# Fitting a nanobody to a Vibrio acyl-CoA synthetase

How can a protein grip a surface crowded with negative charge? The site considered here, on an acyl-CoA synthetase from Vibrio, is mostly helical, with adjoining loop and strand residues. It mixes glutamates with small polar and hydrophobic side chains. Burying a carboxylate strips away its water, so a binder must offer something in return.

The target sequence, possibly a single domain of the enzyme, is: MNKLSTIFLTSVLSIVSTQALAHPLERLIEKNTTLYTESTESKESAYEEAMSMLTELKASSSIELKQQLDVYAINLVHKSISLDEGTYITAQEYMNEEGELLYKGVLNVAYQYLQLESNR

The binder is a nanobody (VHH) of 118 residues, starting as: QVQLVETGGGLVQPGGSLKLSCAASGSDVNRNVMGWYRQAPGKQRELVATMYTSGSTYSEDSVKGRFTISRDNAKNTVYLQMNSLKPEDTAVYYCNARNVLNRELSYWGQGTQVTVSS

Here is the predicted structure of the unmutated complex.
Amino acid sequence: MNKLSTIFLTSVLSIVSTQALAHPLERLIEKNTTLYTESTESKESAYEEAMSMLTELKASSSIELKQQLDVYAINLVHKSISLDEGTYITAQEYMNEEGELLYKGVLNVAYQYLQLESNR
Amino acid sequence: QVQLVETGGGLVQPGGSLKLSCAASGSDVNRNVMGWYRQAPGKQRELVATMYTSGSTYSEDSVKGRFTISRDNAKNTVYLQMNSLKPEDTAVYYCNARNVLNRELSYWGQGTQVTVSS
Repeated sequence: MNKLSTIFLTSVLSIVSTQALAHPLERLIEKNTTLYTESTESKESAYEEAMSMLTELKASSSIELKQQLDVYAINLVHKSISLDEGTYITAQEYMNEEGELLYKGVLNVAYQYLQLESNR
Repeated sequence: QVQLVETGGGLVQPGGSLKLSCAASGSDVNRNVMGWYRQAPGKQRELVATMYTSGSTYSEDSVKGRFTISRDNAKNTVYLQMNSLKPEDTAVYYCNARNVLNRELSYWGQGTQVTVSS
């Protein structure tokens, strides 16, 4: 980008700064992934386990999230991984082979990151 | 390196009280599901109480109303207040920290002996 384009973008940036600062060569990637808790003997415990996972994810850095969510990202912008809106928790009831009724918390995690475009 | 150190065990008469402490280093107690477990001679280790990262707690029926788990984040310590102790509460008490996102990251303290005898 030449100086003129940067100056023009800067004068508008005070209104739309985050999108303008995310250079035309960066793409926002939005993903979902599912995490499961340990099995529990009650539905209430399954929700508490899943809420504990969400609390830990919210306290995690972008670097930690990459490992915790098993994120595979090509040309990842450094430290750009973050949780997104739309994360929610459900509880799954199931019966094991011994006939025991058990529960797992199911955390549907919405996250996003920036990807550098390398084809130019 | 996560390290858990239990203290506060001892000999007490039935009906007495003890407060156990679990001091943690290498990980924050508010970022782990913290638990107290106990193991009596010849028995399997059993859960006593749980402190979830949210601060919600769970206690087993056998100790509900008598034992209270609590957390002090500034001291990075989890407690078990044990009231109305009974001989059947005699056991080695263990602190546990587990990472809910990586099940292989589960840590145990060395244990502290609690003996309730008349």

All structures here are predicted, and the binding outcomes are computed from them rather than measured. Numbering runs sequentially along each chain, without an antibody scheme. Each mutant is built on and compared with the template, meaning the best design so far. The first template is the starting nanobody, which has no reliable pose on the target.

## L101->S and R103->K

Against the template, L101->S with R103->K is predicted to lose on binding. Both edits lie in the binder's CDR3 loop: one removes hydrophobic bulk, and the other keeps a positive charge but changes its shape. Neither design docks convincingly, so contacts cannot explain the loss.

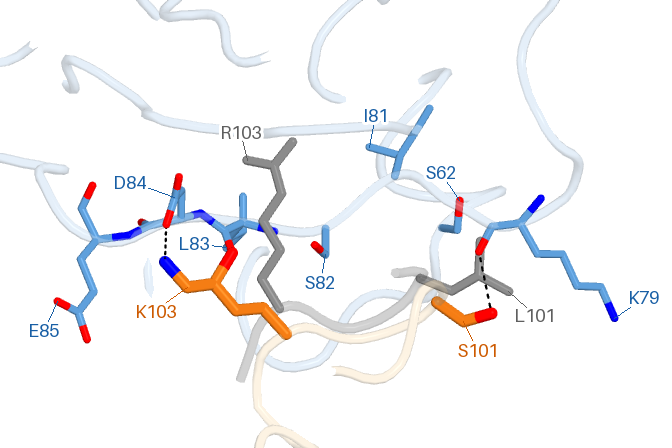
L101->S and R103->K near target K79 and I81 to E85, with the old binder laid onto the new pose, old side chains in gray, new ones in orange and target residues in blue. The close-ups each come from a single predicted structure, whose polar contacts are dashed; the text counts only contacts that most of the models share.

## R98->Q and R103->S

The sequence containing R98->Q and R103->S is predicted to bind more loosely. Removing positive charge from CDR3 plausibly weakens attraction to an acidic surface, though there is no dependable pose to check this against.

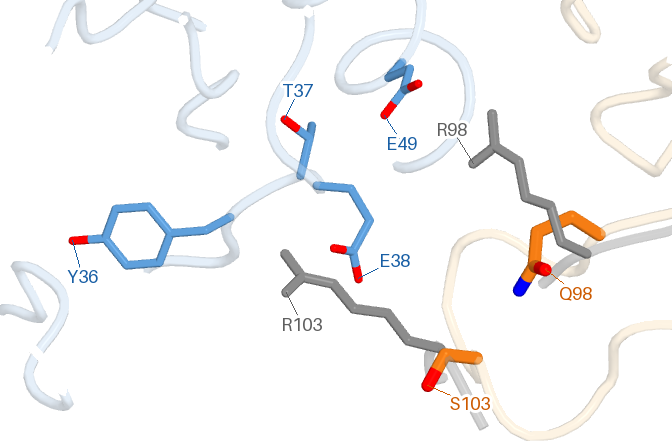
R98->Q and R103->S with target Y36, T37, E38 and E49.

## R31->K and Y52->R

After R31->K and Y52->R, the binder is predicted to bind more loosely. CDR1 keeps its charge, while CDR2 trades an aromatic ring for a cation. The pose stays uncertain, and the starting nanobody remains the template.

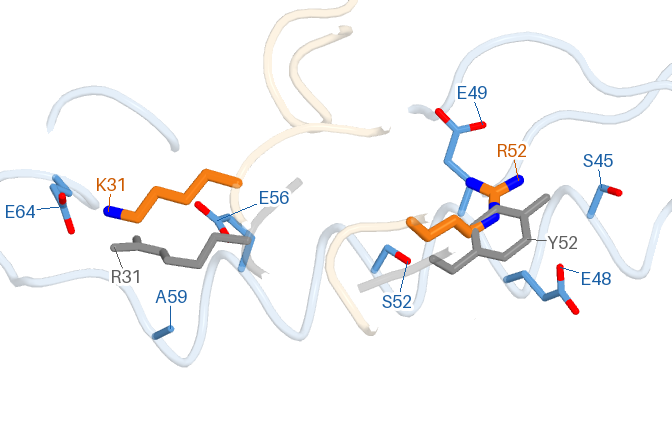
R31->K and Y52->R with target residues including E48, E49, S52 and E56.

## N99->Y and N102->R

After N99->Y and N102->R, the binder is expected to hold the target far more tightly than the template does. A credible pose now appears. In CDR3, Y99 rests against target E56, while R102 only grazes target E56 and Q68. The ring may supply packing surface and the arginine general attraction, but their shares cannot be separated. This mutant becomes the template.

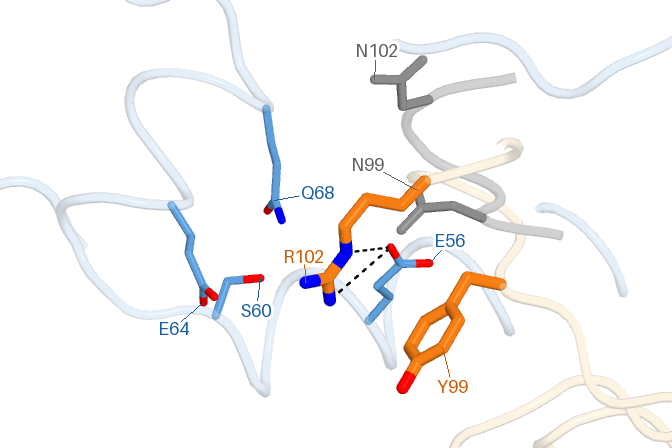
N99->Y and N102->R with target E56, S60, E64 and Q68.

## N32->L and Y99->S

For predicted binding, N32->L with Y99->S is beneficial. Binder position 99 exchanges packing against target E56 for a hydrogen bond to it, a natural pairing of hydroxyl and carboxylate. In CDR1, L32 brushes the same glutamate, where N32 had no steady contact. Either edit could contribute, and both are carried forward.

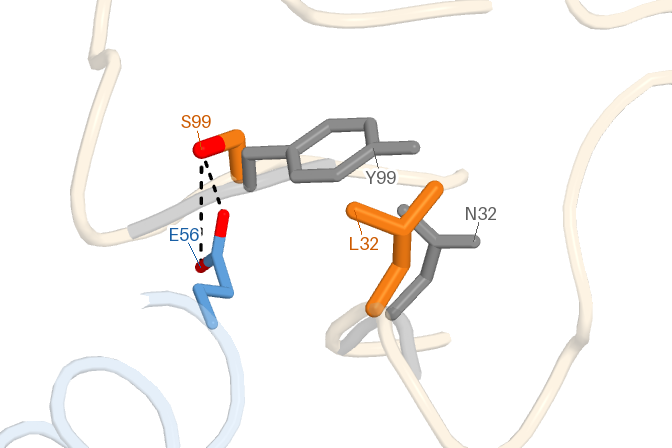
N32->L and Y99->S with target E56.

## L101->K and R102->E

Together, L101->K and R102->E make the binder far worse in predicted binding. In the template, binder L101 nestles against target M53, E56, L57 and Q68, and its backbone hydrogen bonds to E56. Lysine brings charge to this partly hydrophobic patch. Binder R102 has no steady contact, but glutamate there could be repelled by the acidic surface. The mutant has no trustworthy pose.

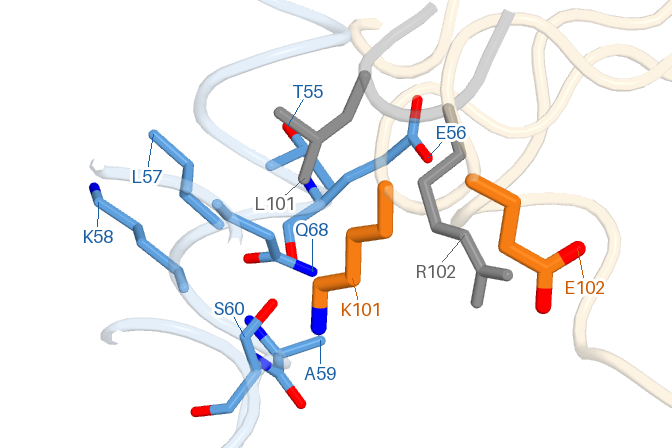
L101->K and R102->E laid onto the earlier design's pose, with target T55 to S60 and Q68.

## Y58->K and S99->N

Against the template, Y58->K with S99->N is expected to lose heavily on binding. Binder N99 only skims target E56, giving up the serine's hydrogen bond. In CDR2, K58 grazes target S42 and S45, where tyrosine had no steady contact.

The neighbors shift too. Binder V100 loses its backbone bond to target E56 and trades packing on E49 for S52, while binder S56 stops packing on target E48. A new salt bridge from binder R31 to target E56 apparently cannot compensate.

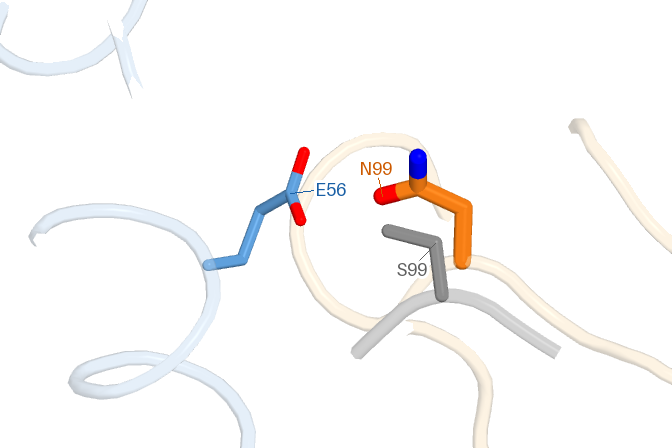
S99->N with target E56.

## R98->T and L101->R

The sequence containing R98->T and L101->R is predicted to bind far more loosely, and its pose becomes unreliable. Threonine cannot replace the salt bridge from binder R98 to target E49, and arginine probably suits the patch around target M53 and L57 poorly. The net charge is unchanged, which suggests that placement matters.

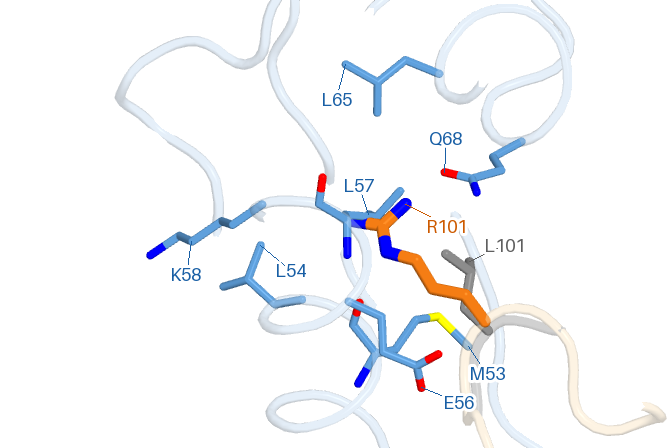
L101->R laid onto the earlier design's pose, with target residues including M53, E56, L57 and Q68.

## S99->R and R103->K

After S99->R and R103->K, the binder is computed to bind far more loosely. Binder R99 lies against target E56 without a salt bridge, and the serine's hydrogen bond is gone. Binder K103 keeps the packing and salt bridge with target E38, but loses arginine's hydrogen bonds to the backbone of target Y36 and T37. Arginine's broad guanidinium group can engage several acceptors at once, which lysine may be unable to reproduce here.

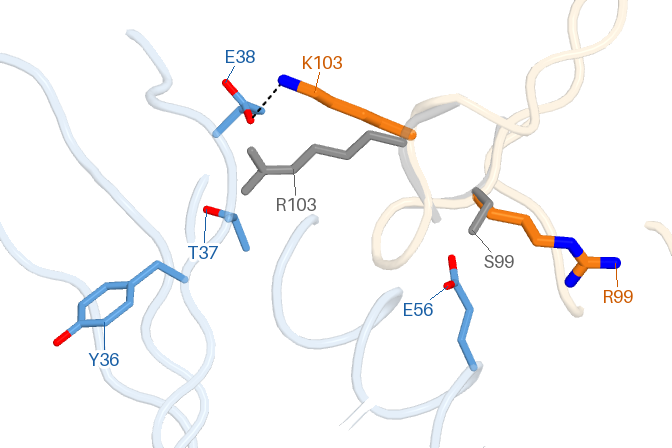
S99->R and R103->K with target Y36, T37, E38 and E56.

## N30->L and Y52->K

After N30->L and Y52->K, the binder is expected to hold the target far more loosely than the template does, with no convincing pose. Binder N30 in CDR1 makes only glancing contact with target T55, whereas binder Y52 packs against target E48 and E49. Losing the ring is the likelier cause, since glutamates have methylene groups to pack against as well as charge.

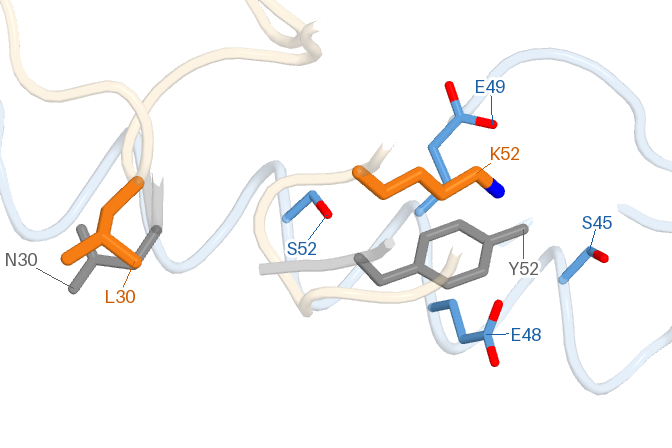
N30->L and Y52->K with target S45, E48, E49 and S52.

## Y52->R and T53->F

For predicted binding, Y52->R with T53->F is strongly detrimental, and the pose is again uncertain. Besides the loss of the binder's Y52 ring, CDR2 gives up T53, which packs against and hydrogen bonds to target S52 and T55. Phenylalanine has no hydroxyl and may be too bulky for so close an approach to the helix.

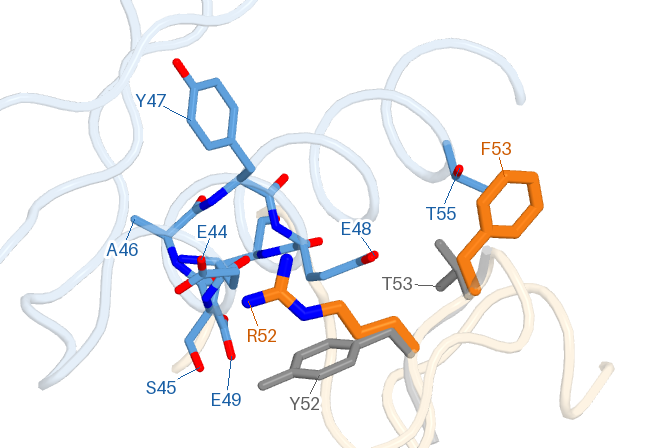
Y52->R and T53->F laid onto the earlier design's pose, with target E44 to E49 and T55.

## R31->A and V100->I

Together, R31->A and V100->I make the binder worse in predicted binding. Binder I100 keeps valine's packing on target E49 and M53 and its backbone bond to E56, and also reaches T37. Binder R31 only brushes target E56 and A59, and alanine still brushes E56. These contacts do not explain the loss, although reduced positive charge or crowding might.

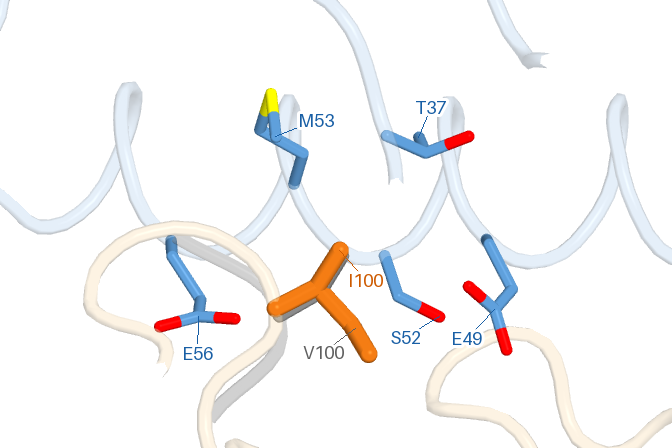
V100->I with target T37, E49, S52, M53 and E56.

## S56->Y and S99->H

Against the template, S56->Y with S99->H is predicted to roughly tie on binding. Both edits trade hydrogen bonds for ring packing: binder Y56 in CDR2 lies on target E44 and E48, and binder H99 on target E56. Binder Y52 gains packing on target S45 and a hydrogen bond to E49. However, binder T53 lets go of target S52, and binder E60 approaches the like-charged target E41. Gains and losses seem to cancel, and the template stays.

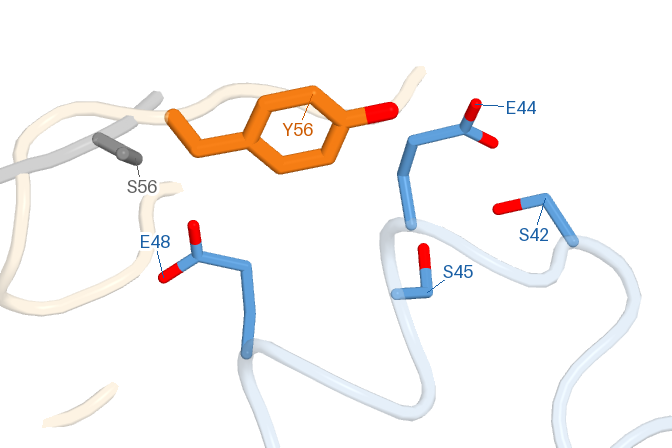
S56->Y with target S42, E44, S45 and E48.

## R98->S and L101->Y

The sequence containing R98->S and L101->Y is predicted to bind far more loosely, with no dependable pose. Serine cannot form binder R98's salt bridge with target E49, and tyrosine may fit the leucine's niche badly. Because the edits come together, an aromatic residue at binder position 101 is not ruled out.

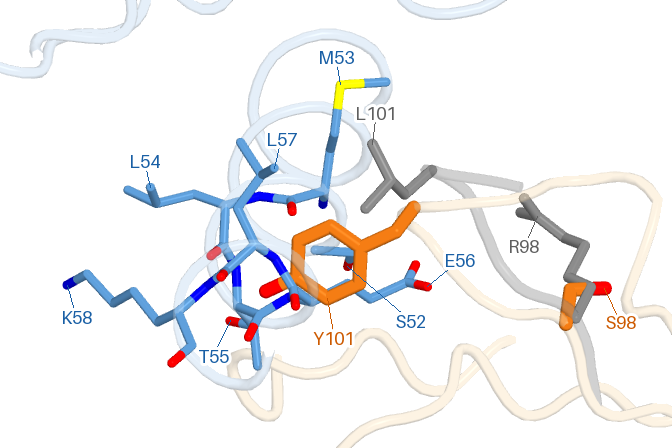
R98->S and L101->Y laid onto the earlier design's pose, with target S52 to K58.

## T53->Q and L101->T

After T53->Q and L101->T, the binder is predicted to bind more loosely. Binder Q53 still engages target S52 and adds a hydrogen bond to E56, but loses T55 and the backbone bond to S52. Binder T101 keeps most of leucine's contacts and adds a hydrogen bond to target E56, yet no longer reaches Q68.

Elsewhere, binder Y52 gains a hydrogen bond to target E49. Binder S54 loses its bond to target E48, and binder S56 and V100 lose packing on target E48 and E49, respectively. The new polar contacts apparently do not repay the poorer fit.

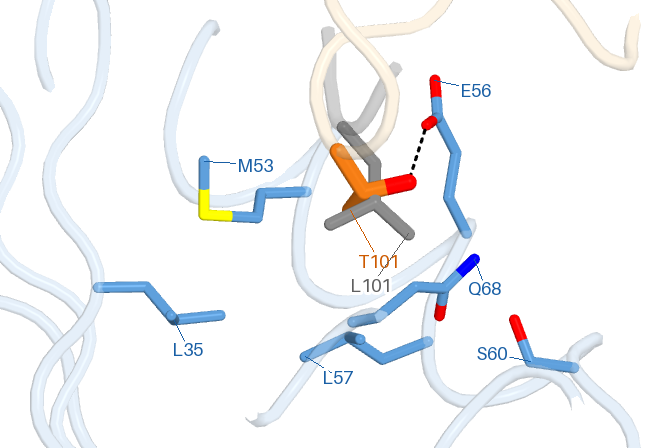
L101->T with target L35, M53, E56, L57, S60 and Q68.

## D28->I and Y58->K

After D28->I and Y58->K, the binder is expected to hold the target more tightly than the template does, and both edits are kept. Binder position 28 in CDR1 has no steady contact before or after, and K58 merely grazes target S45, so direct contacts explain little. Removing an acid and adding a base may improve long-range attraction. The result also suggests that S99->N was the costly edit in the earlier mutant containing K58.

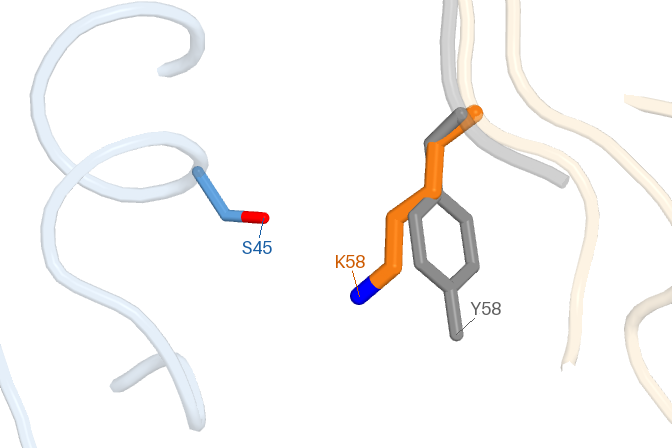
Y58->K with target S45.

## The best design

The best design carries D28->I, N32->L, Y58->K, N99->S and N102->R. It has a confidently modelled interface and is predicted to bind far better than the starting nanobody.

Its sequence is: QVQLVETGGGLVQPGGSLKLSCAASGSIVNRLVMGWYRQAPGKQRELVATMYTSGSTKSEDSVKGRFTISRDNAKNTVYLQMNSLKPEDTAVYYCNARSVLRRELSYWGQGTQVTVSS

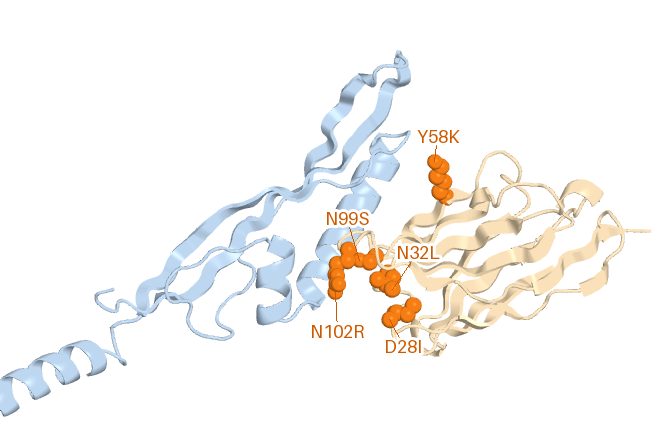
The whole final complex, with the target in pale blue, the binder in pale orange and side chains that differ from the start as orange spheres.

## What this target wants from a binder

In CDR3, the predictions favor arginines at binder positions 98 and 103. R98 pairs with target E49, and R103 with target E38 and the Y36 backbone. Between them, binder V100 and L101 provide aliphatic cover for target M53 and its neighbors, while their backbones hydrogen bond to target E56. That glutamate also meets binder L32 and the hydroxyl of binder S99. Serine is favored at 99, although rings can be accommodated.

In CDR2, the predictions favor an aromatic ring at binder position 52, against target E48 and E49. Small hydroxyl residues complete the surface, with binder T53 bonding to target S52 and T55, and binder S54 and S56 to target E48.

Since every edit was tested in a pair, these preferences are inferences. They argue against removing the CDR3 arginines, enlarging binder T53, or putting cations at binder positions 52, 99 and 101. Extra positive charge appears best placed at the rim, as at binder positions 58 and 102, where it leaves the central packing and hydrogen bonds intact.